Q: What surface does this minibinder cover on its target, exonuclease SbcD from Enterobacteriaceae?

Target: MPVTQPLAVIKGDLAAITAQLEQWRGVEQDPPVWLDIEITTEDYLHDIQRHIQALTEDLPVEVLLVRAAASSARKYCSTPSGRRSVN

Starting binder: SPNPNRMLPLKILKEELEEVKKGLMPDNDFFILNLINGLKKVKKVYGDDPELKKIIKEMKDVLMKKYGDKYAKEIKELD

Co-folded model of the target and the binder:
Amino acid sequence: MPVTQPLAVIKGDLAAITAQLEQWRGVEQDPPVWLDIEITTEDYLHDIQRHIQALTEDLPVEVLLVRAAASSARKYCSTPSGRRSVN
Amino acid sequence: SPNPNRMLPLKILKEELEEVKKGLMPDNDFFILNLINGLKKVKKVYGDDPELKKIIKEMKDVLMKKYGDKYAKEIKELD
């Protein structure tokens, strides 16, 4: 195989990510595509691992990173004082 | 067909490093542990690339500084 590792960026809420993943359904891809997933909502962050695993397990993809988008970085979990000493 | 984005993991990891330095990681174990796992994947495939080695080392050092109290064992797996 070529030494180049394919990589795709996918962003959105869970529904948008699901829709974008459909492009690999039934596709032959070797090596699997690495995914950089940017989540744009905070509503299900504690379940995000289970959701991503379920969405990707039957596709020729591997999750490289799951990141919160910058707008999601203000997450409700950091609202009280998330910028105290760290910026 | 999915024509993979030609973006190298170096650019993506540099962006993530800046977010970690700024303290923008979610207060959620999944994001930190997933980042460590992603770094392992990059190291496994690109372990001989000097720029990726350098960024992984820098990320490891920043993660240890900021999250070592809780995740030292996981971060050391990047060795």

A: Two binder helices lie across target strands bearing Leu7, Trp34, Val66 and Arg67, and the interface extends to the target helix bearing Leu45 and Ile48. All structures and binding effects here are computed and await experimental confirmation.

Q: Each step edits the best binder so far, the working design. After Asn5Asp, how well does it bind?

A: About as well, by prediction, so Asn5 stays. The binder shifts, trading a backbone hydrogen bond with target Leu7 for contact with target Thr4.

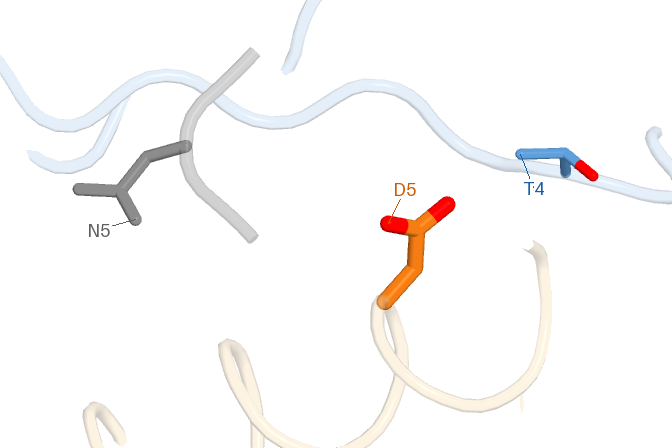
Asn5Asp near target Thr4, with the old binder overlaid on the new pose (old side chain gray, new orange, target residues blue). Each close-up shows one of several predicted models, with close polar atoms joined by dashes; the discussion ignores those that don't recur across predictions.

Q: Is the effect of Asn28Glu on affinity positive, negative or null?

A: Positive in the prediction, and it is kept. In a binder loop, Asn28 hydrogen-bonds to the backbone of target Leu45. Glu28 instead rests against target Leu45 and His46 and hydrogen-bonds to the histidine, plausibly thanks to its longer reach.

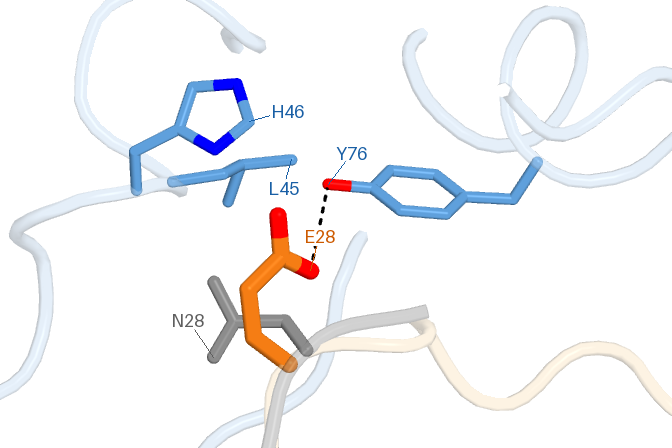
Asn28Glu with target Leu45, His46 and Tyr76.

Q: Does binding get worse or better with Pro2Leu+Leu8Arg?

A: Neither, as modelled, so both are dropped. Binder position 2 has no lasting contact either way. Arg8 adds a hydrogen bond to target Leu7's backbone, but the pose moves and binder Tyr46 loses its bond to target Gln5.

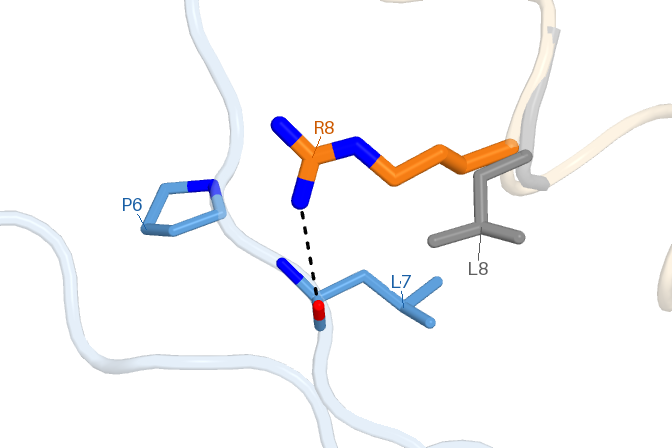
Leu8Arg with target Pro6 and Leu7.

Q: Would Pro9Leu+Val45Lys be a gain or a loss?

A: A predicted gain, and both carry forward. Leu9 keeps proline's contact with target Leu7 and may suit the first helix better. Lys45, in the second helix, keeps target Trp34 and adds Gln5. The binder resettles, bringing its Leu8 against target Val9. Neither edit can be credited alone.

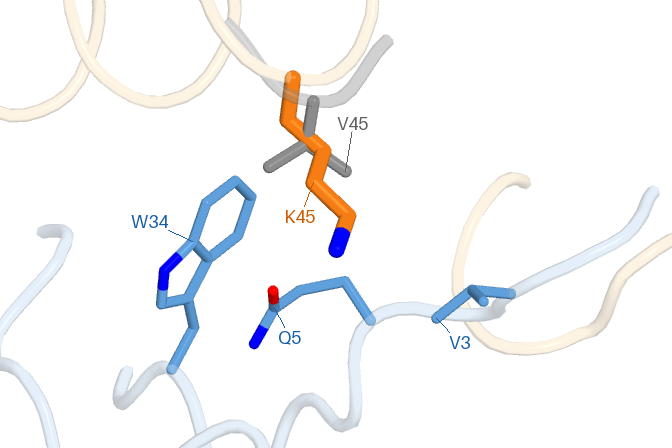
Val45Lys with target Val3, Gln5 and Trp34.

Q: Does Phe31Met+Lys45Ile bind less or more avidly than the working design?

A: About equally, by computation, so neither is adopted. Phe31 sits against target Leu45, Ile48 and Val66, whereas methionine only grazes Val66 and Arg67. Ile45 retains target Trp34 but not Gln5. The thinner contacts don't explain the unchanged result.

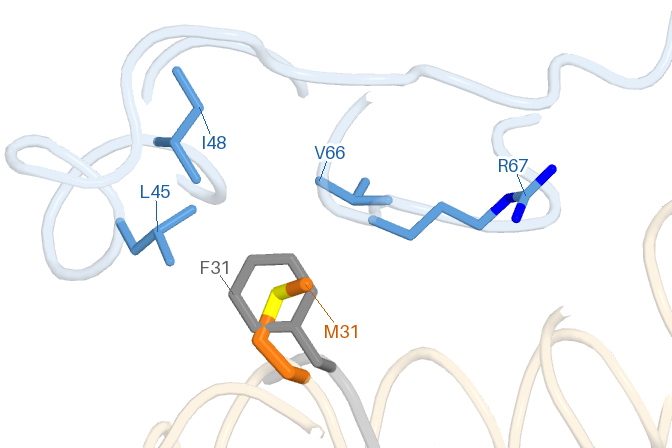
Phe31Met with target Leu45, Ile48, Val66 and Arg67.

Q: How well does it bind after Leu9Ile+Phe31Tyr?

A: Less well, the prediction says, and both are discarded. Ile9 adds target Trp34, but Tyr31 merely brushes target Val66, and binder Glu28 stops packing against target Leu45 and His46. Tyrosine's hydroxyl may fit this nonpolar patch poorly, though the edits aren't separated.

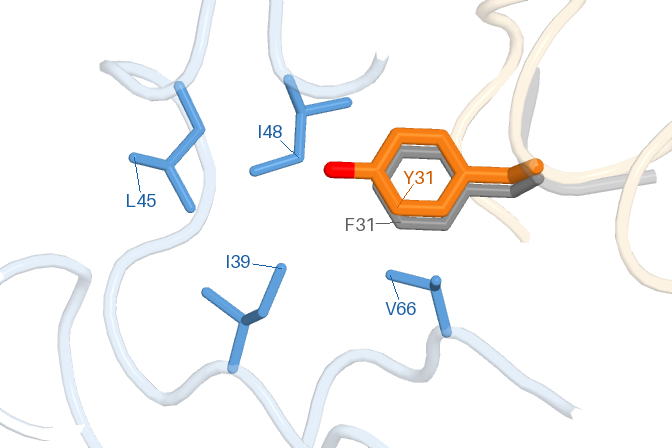
Phe31Tyr with target Ile39, Leu45, Ile48 and Val66.

Q: Is Leu24Gln positive, negative or null for affinity?

A: Strongly negative, as computed, so Leu24 stays. This loop leucine only skims target Arg74, yet the variant cannot be placed reliably on the target. Contacts don't explain that; perhaps leucine supports the binder's own fold.

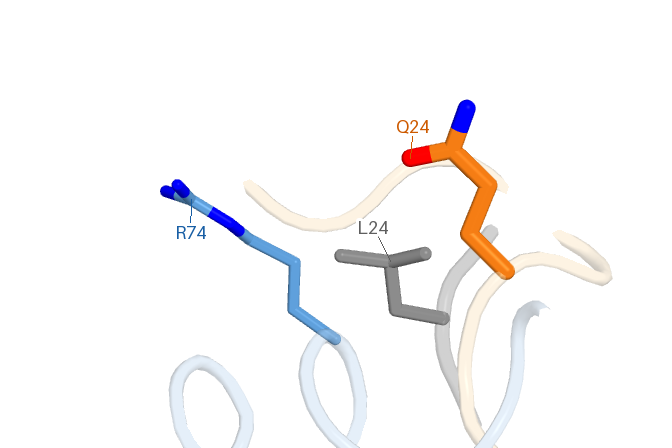
Leu24Gln with target Arg74.

Q: Is binding worse or better with Asn5Phe+Leu9Arg?

A: Far worse, by prediction, and the pair is rejected. In the working design, both positions touch target Leu7, and Asn5 hydrogen-bonds to target Gln5's backbone. The variant has no dependable bound arrangement, so blaming bulk or charge beside that leucine is conjecture.

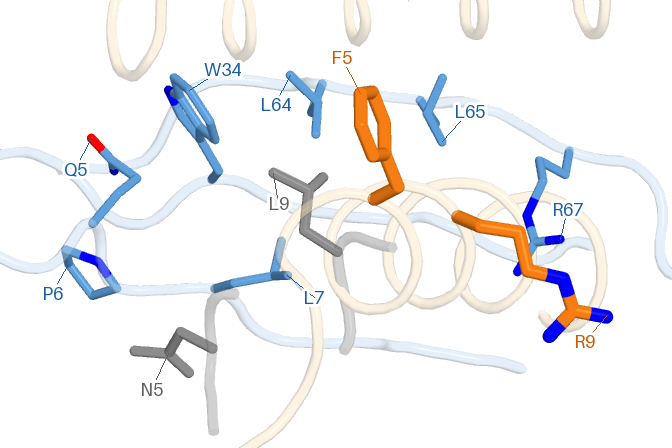
Asn5Phe+Leu9Arg overlaid on the earlier pose, with target residues including Gln5, Leu7 and Trp34.

Q: Would Asn3His+Ile12Met be a gain or a loss?

A: An expected loss, so neither is kept. Binder position 3 hardly reaches target Thr4 either way. Met12 keeps target Asp36 but exchanges Leu7 for Leu65. Branched isoleucine may fit better than flexible methionine, though either edit could be responsible.

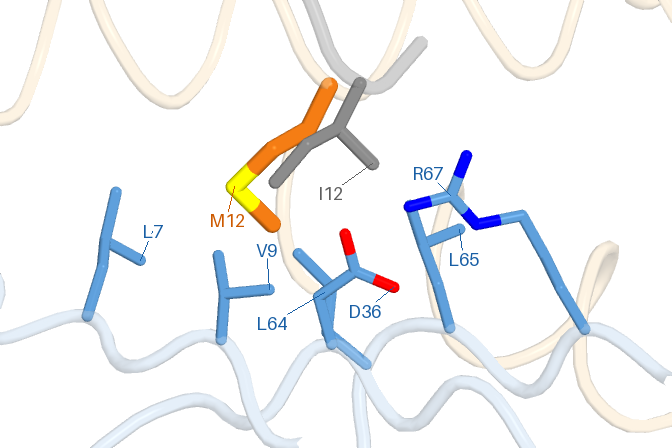
Ile12Met with target residues including Leu7, Asp36 and Leu65.

Q: Does Leu24Ile+Val42Gln bind less or more avidly?

A: Far less avidly in the prediction, which finds no convincing placement, so both are dropped. Val42 lies against target Trp34 and Leu64, where polar glutamine may be unwelcome. However, editing binder Leu24 could also account for it.

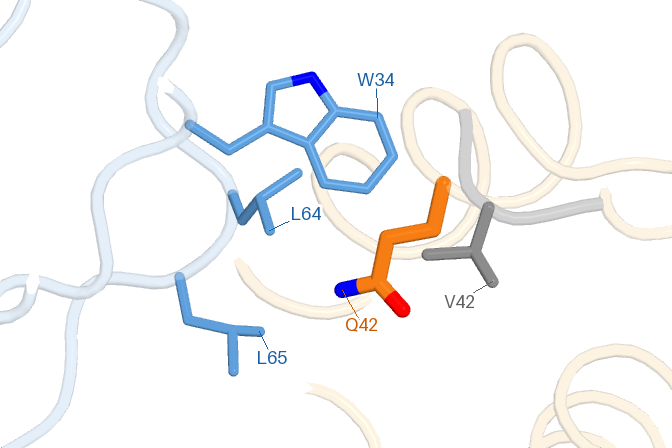
Val42Gln with target Trp34, Leu64 and Leu65.

Q: After Pro26Trp, how well does it bind?

A: About as well, as modelled, so proline stays. The large ring extends this loop's contact from target Leu45 to Ile39, Arg67 and Ala68 too. Binder Glu16 gains a salt bridge to target Arg67, while binder Glu28 loses target Leu45. Broader contact need not improve predicted binding.

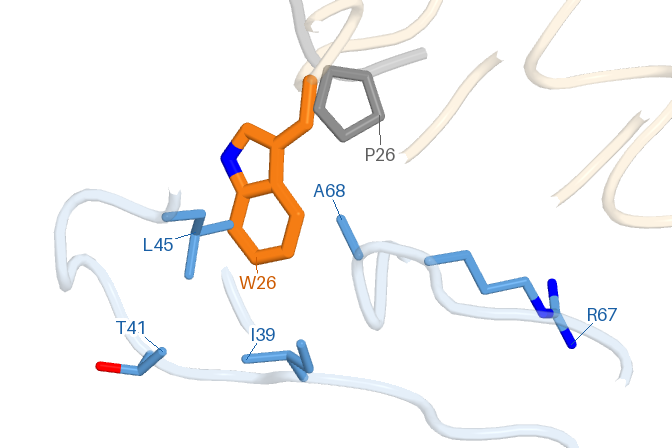
Pro26Trp with target Ile39, Thr41, Leu45, Arg67 and Ala68.

Q: Is the effect of Asn5Asp+Lys45Val positive, negative or null?

A: Positive, by computation, and both enter the working design. Asp5 lies against target Gln5 and Pro6, and its hydrogen bond moves from the backbone of target Gln5 to that of Leu7. The restored Val45 touches only target Trp34. Binder Asn3 and Lys41 gain hydrogen bonds to the backbones of target Val3 and Val63, respectively. Since Asn5Asp alone makes little difference in the starting binder, the gain may depend on valine or the intervening edits.

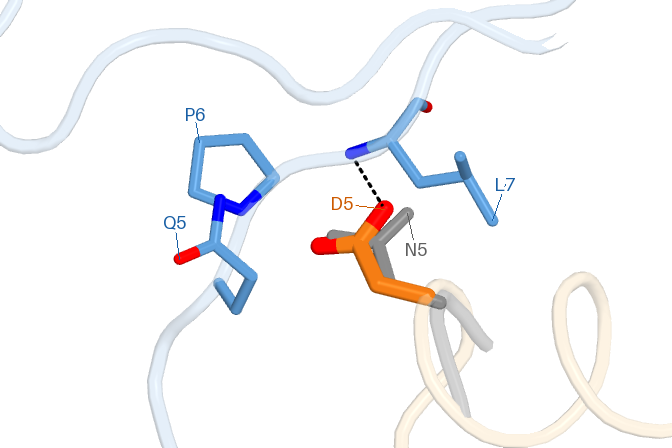
Asn5Asp with target Gln5, Pro6 and Leu7.

Q: Does Glu18Asp make binding worse or better?

A: Neither is predicted, and Glu18 remains. Both acids lack a stable target contact at this first-helix position.

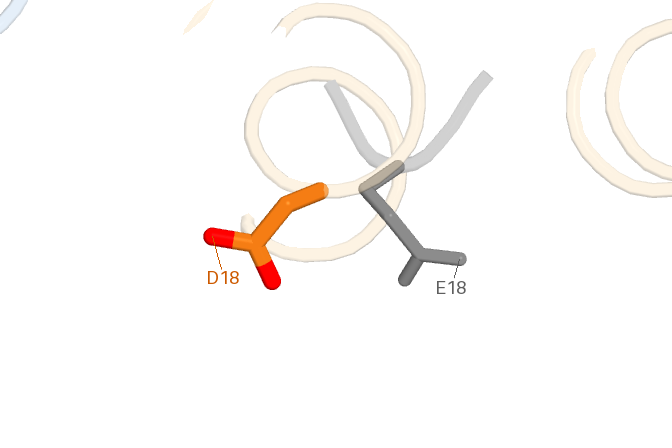
Glu18Asp, with no target residue near enough to draw.

Q: Would Phe30Met+Tyr46His be a gain or a loss?

A: A computed loss, so both are left behind. Phe30 covers target Ile48, Gln49 and Val66, while methionine keeps only Gln49. His46 retains tyrosine's contacts with target Val3 and Trp34. Lost nonpolar packing is a plausible cause, but isn't isolated.

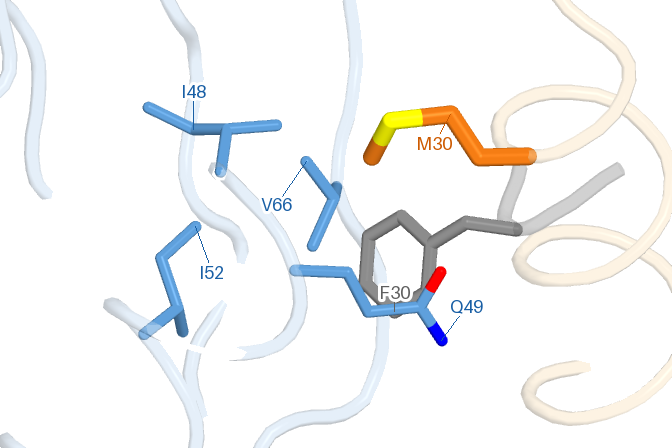
Phe30Met with target Ile48, Gln49, Ile52 and Val66.

Q: Does Leu8Phe+Val45Gln bind less or more avidly?

A: Far less avidly, as predicted, and neither is kept. Leu8 nestles against target Leu7 and Val9, whereas phenylalanine only grazes Leu7. Gln45 keeps target Trp34 and adds Gln5, but the bonds to target Val3 and Val63 disappear. An earlier working design accommodates polar Lys45, so the bulky ring may be the larger problem.

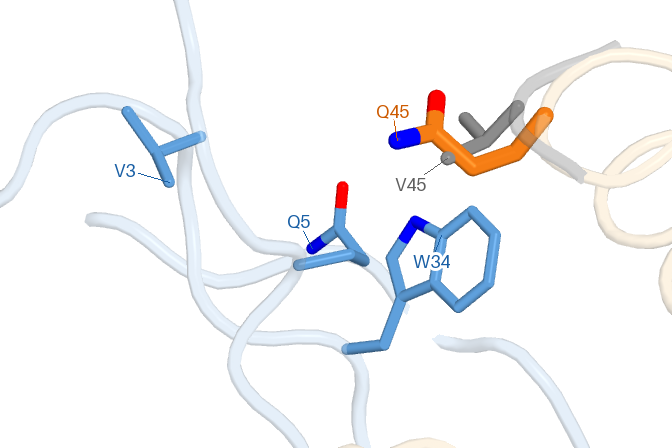
Val45Gln with target Val3, Gln5 and Trp34.

Q: How well does it bind after Glu16Val?

A: About as well, by prediction, so Glu16 stays. Either side chain leans on target Arg67. Binder Glu19 gains a salt bridge to that arginine, while binder Glu28 loses target Leu45.

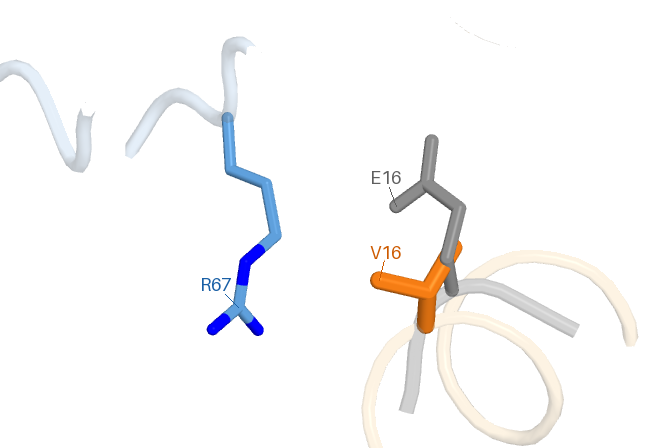
Glu16Val with target Arg67.

Q: Is Asp5Val+Phe30Gln positive, negative or null?

A: Negative, as modelled, and both are rejected. Val5 touches target Leu7 without the hydrogen bond, and Gln30 keeps target Gln49 but loses Ile48 and Val66. Binder Asn3 also loses its bond to target Val3. Either edit could be costly.

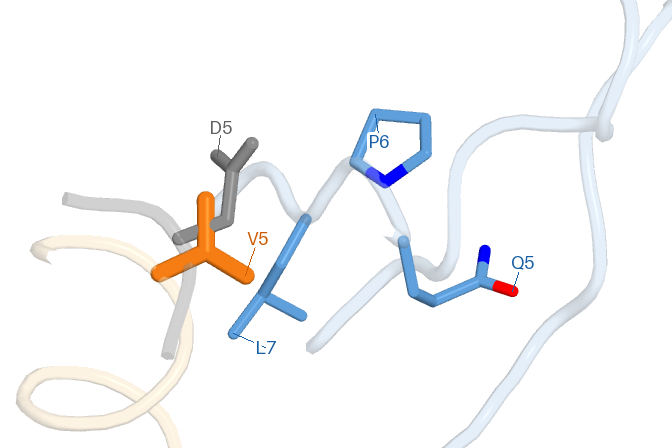
Asp5Val with target Gln5, Pro6 and Leu7.

Q: Which design is best overall?

A: The one carrying Asn5Asp+Pro9Leu+Asn28Glu, predicted to bind far better than the start, with a confidently modelled interface: SPNPDRMLLLKILKEELEEVKKGLMPDEDFFILNLINGLKKVKKVYGDDPELKKIIKEMKDVLMKKYGDKYAKEIKELD

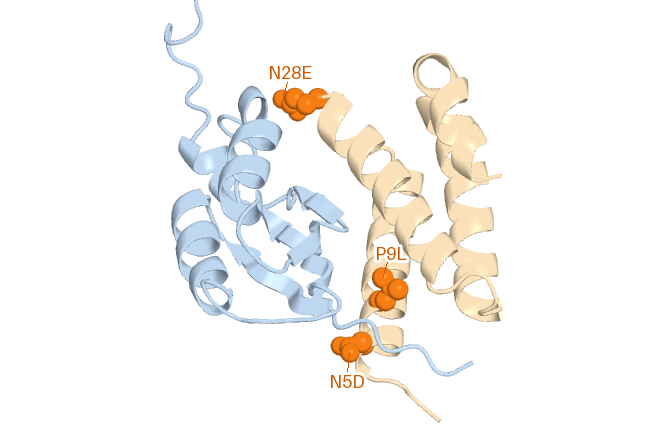
The final complex, with the target pale blue, the binder pale orange and side chains differing from the start as orange spheres.

Q: What does this target want from a binder?

A: The predictions favor well-fitting nonpolar side chains: binder Leu8 and Leu9 on target Leu7, binder Val42 and Val45 on target Trp34, and binder Phe30 and Phe31 on target Ile48 and Val66. Around these, they favor binder Asp5 bonding to the target backbone and binder Glu28 reaching target His46, with binder Ile12 and Tyr46 retained.

They argue against replacing binder Leu24, despite its slight contact. From paired edits only, they also caution against phenylalanine at binder position 5 or 8, arginine at 9, tyrosine at 31, glutamine at 42, and losing the ring at 30.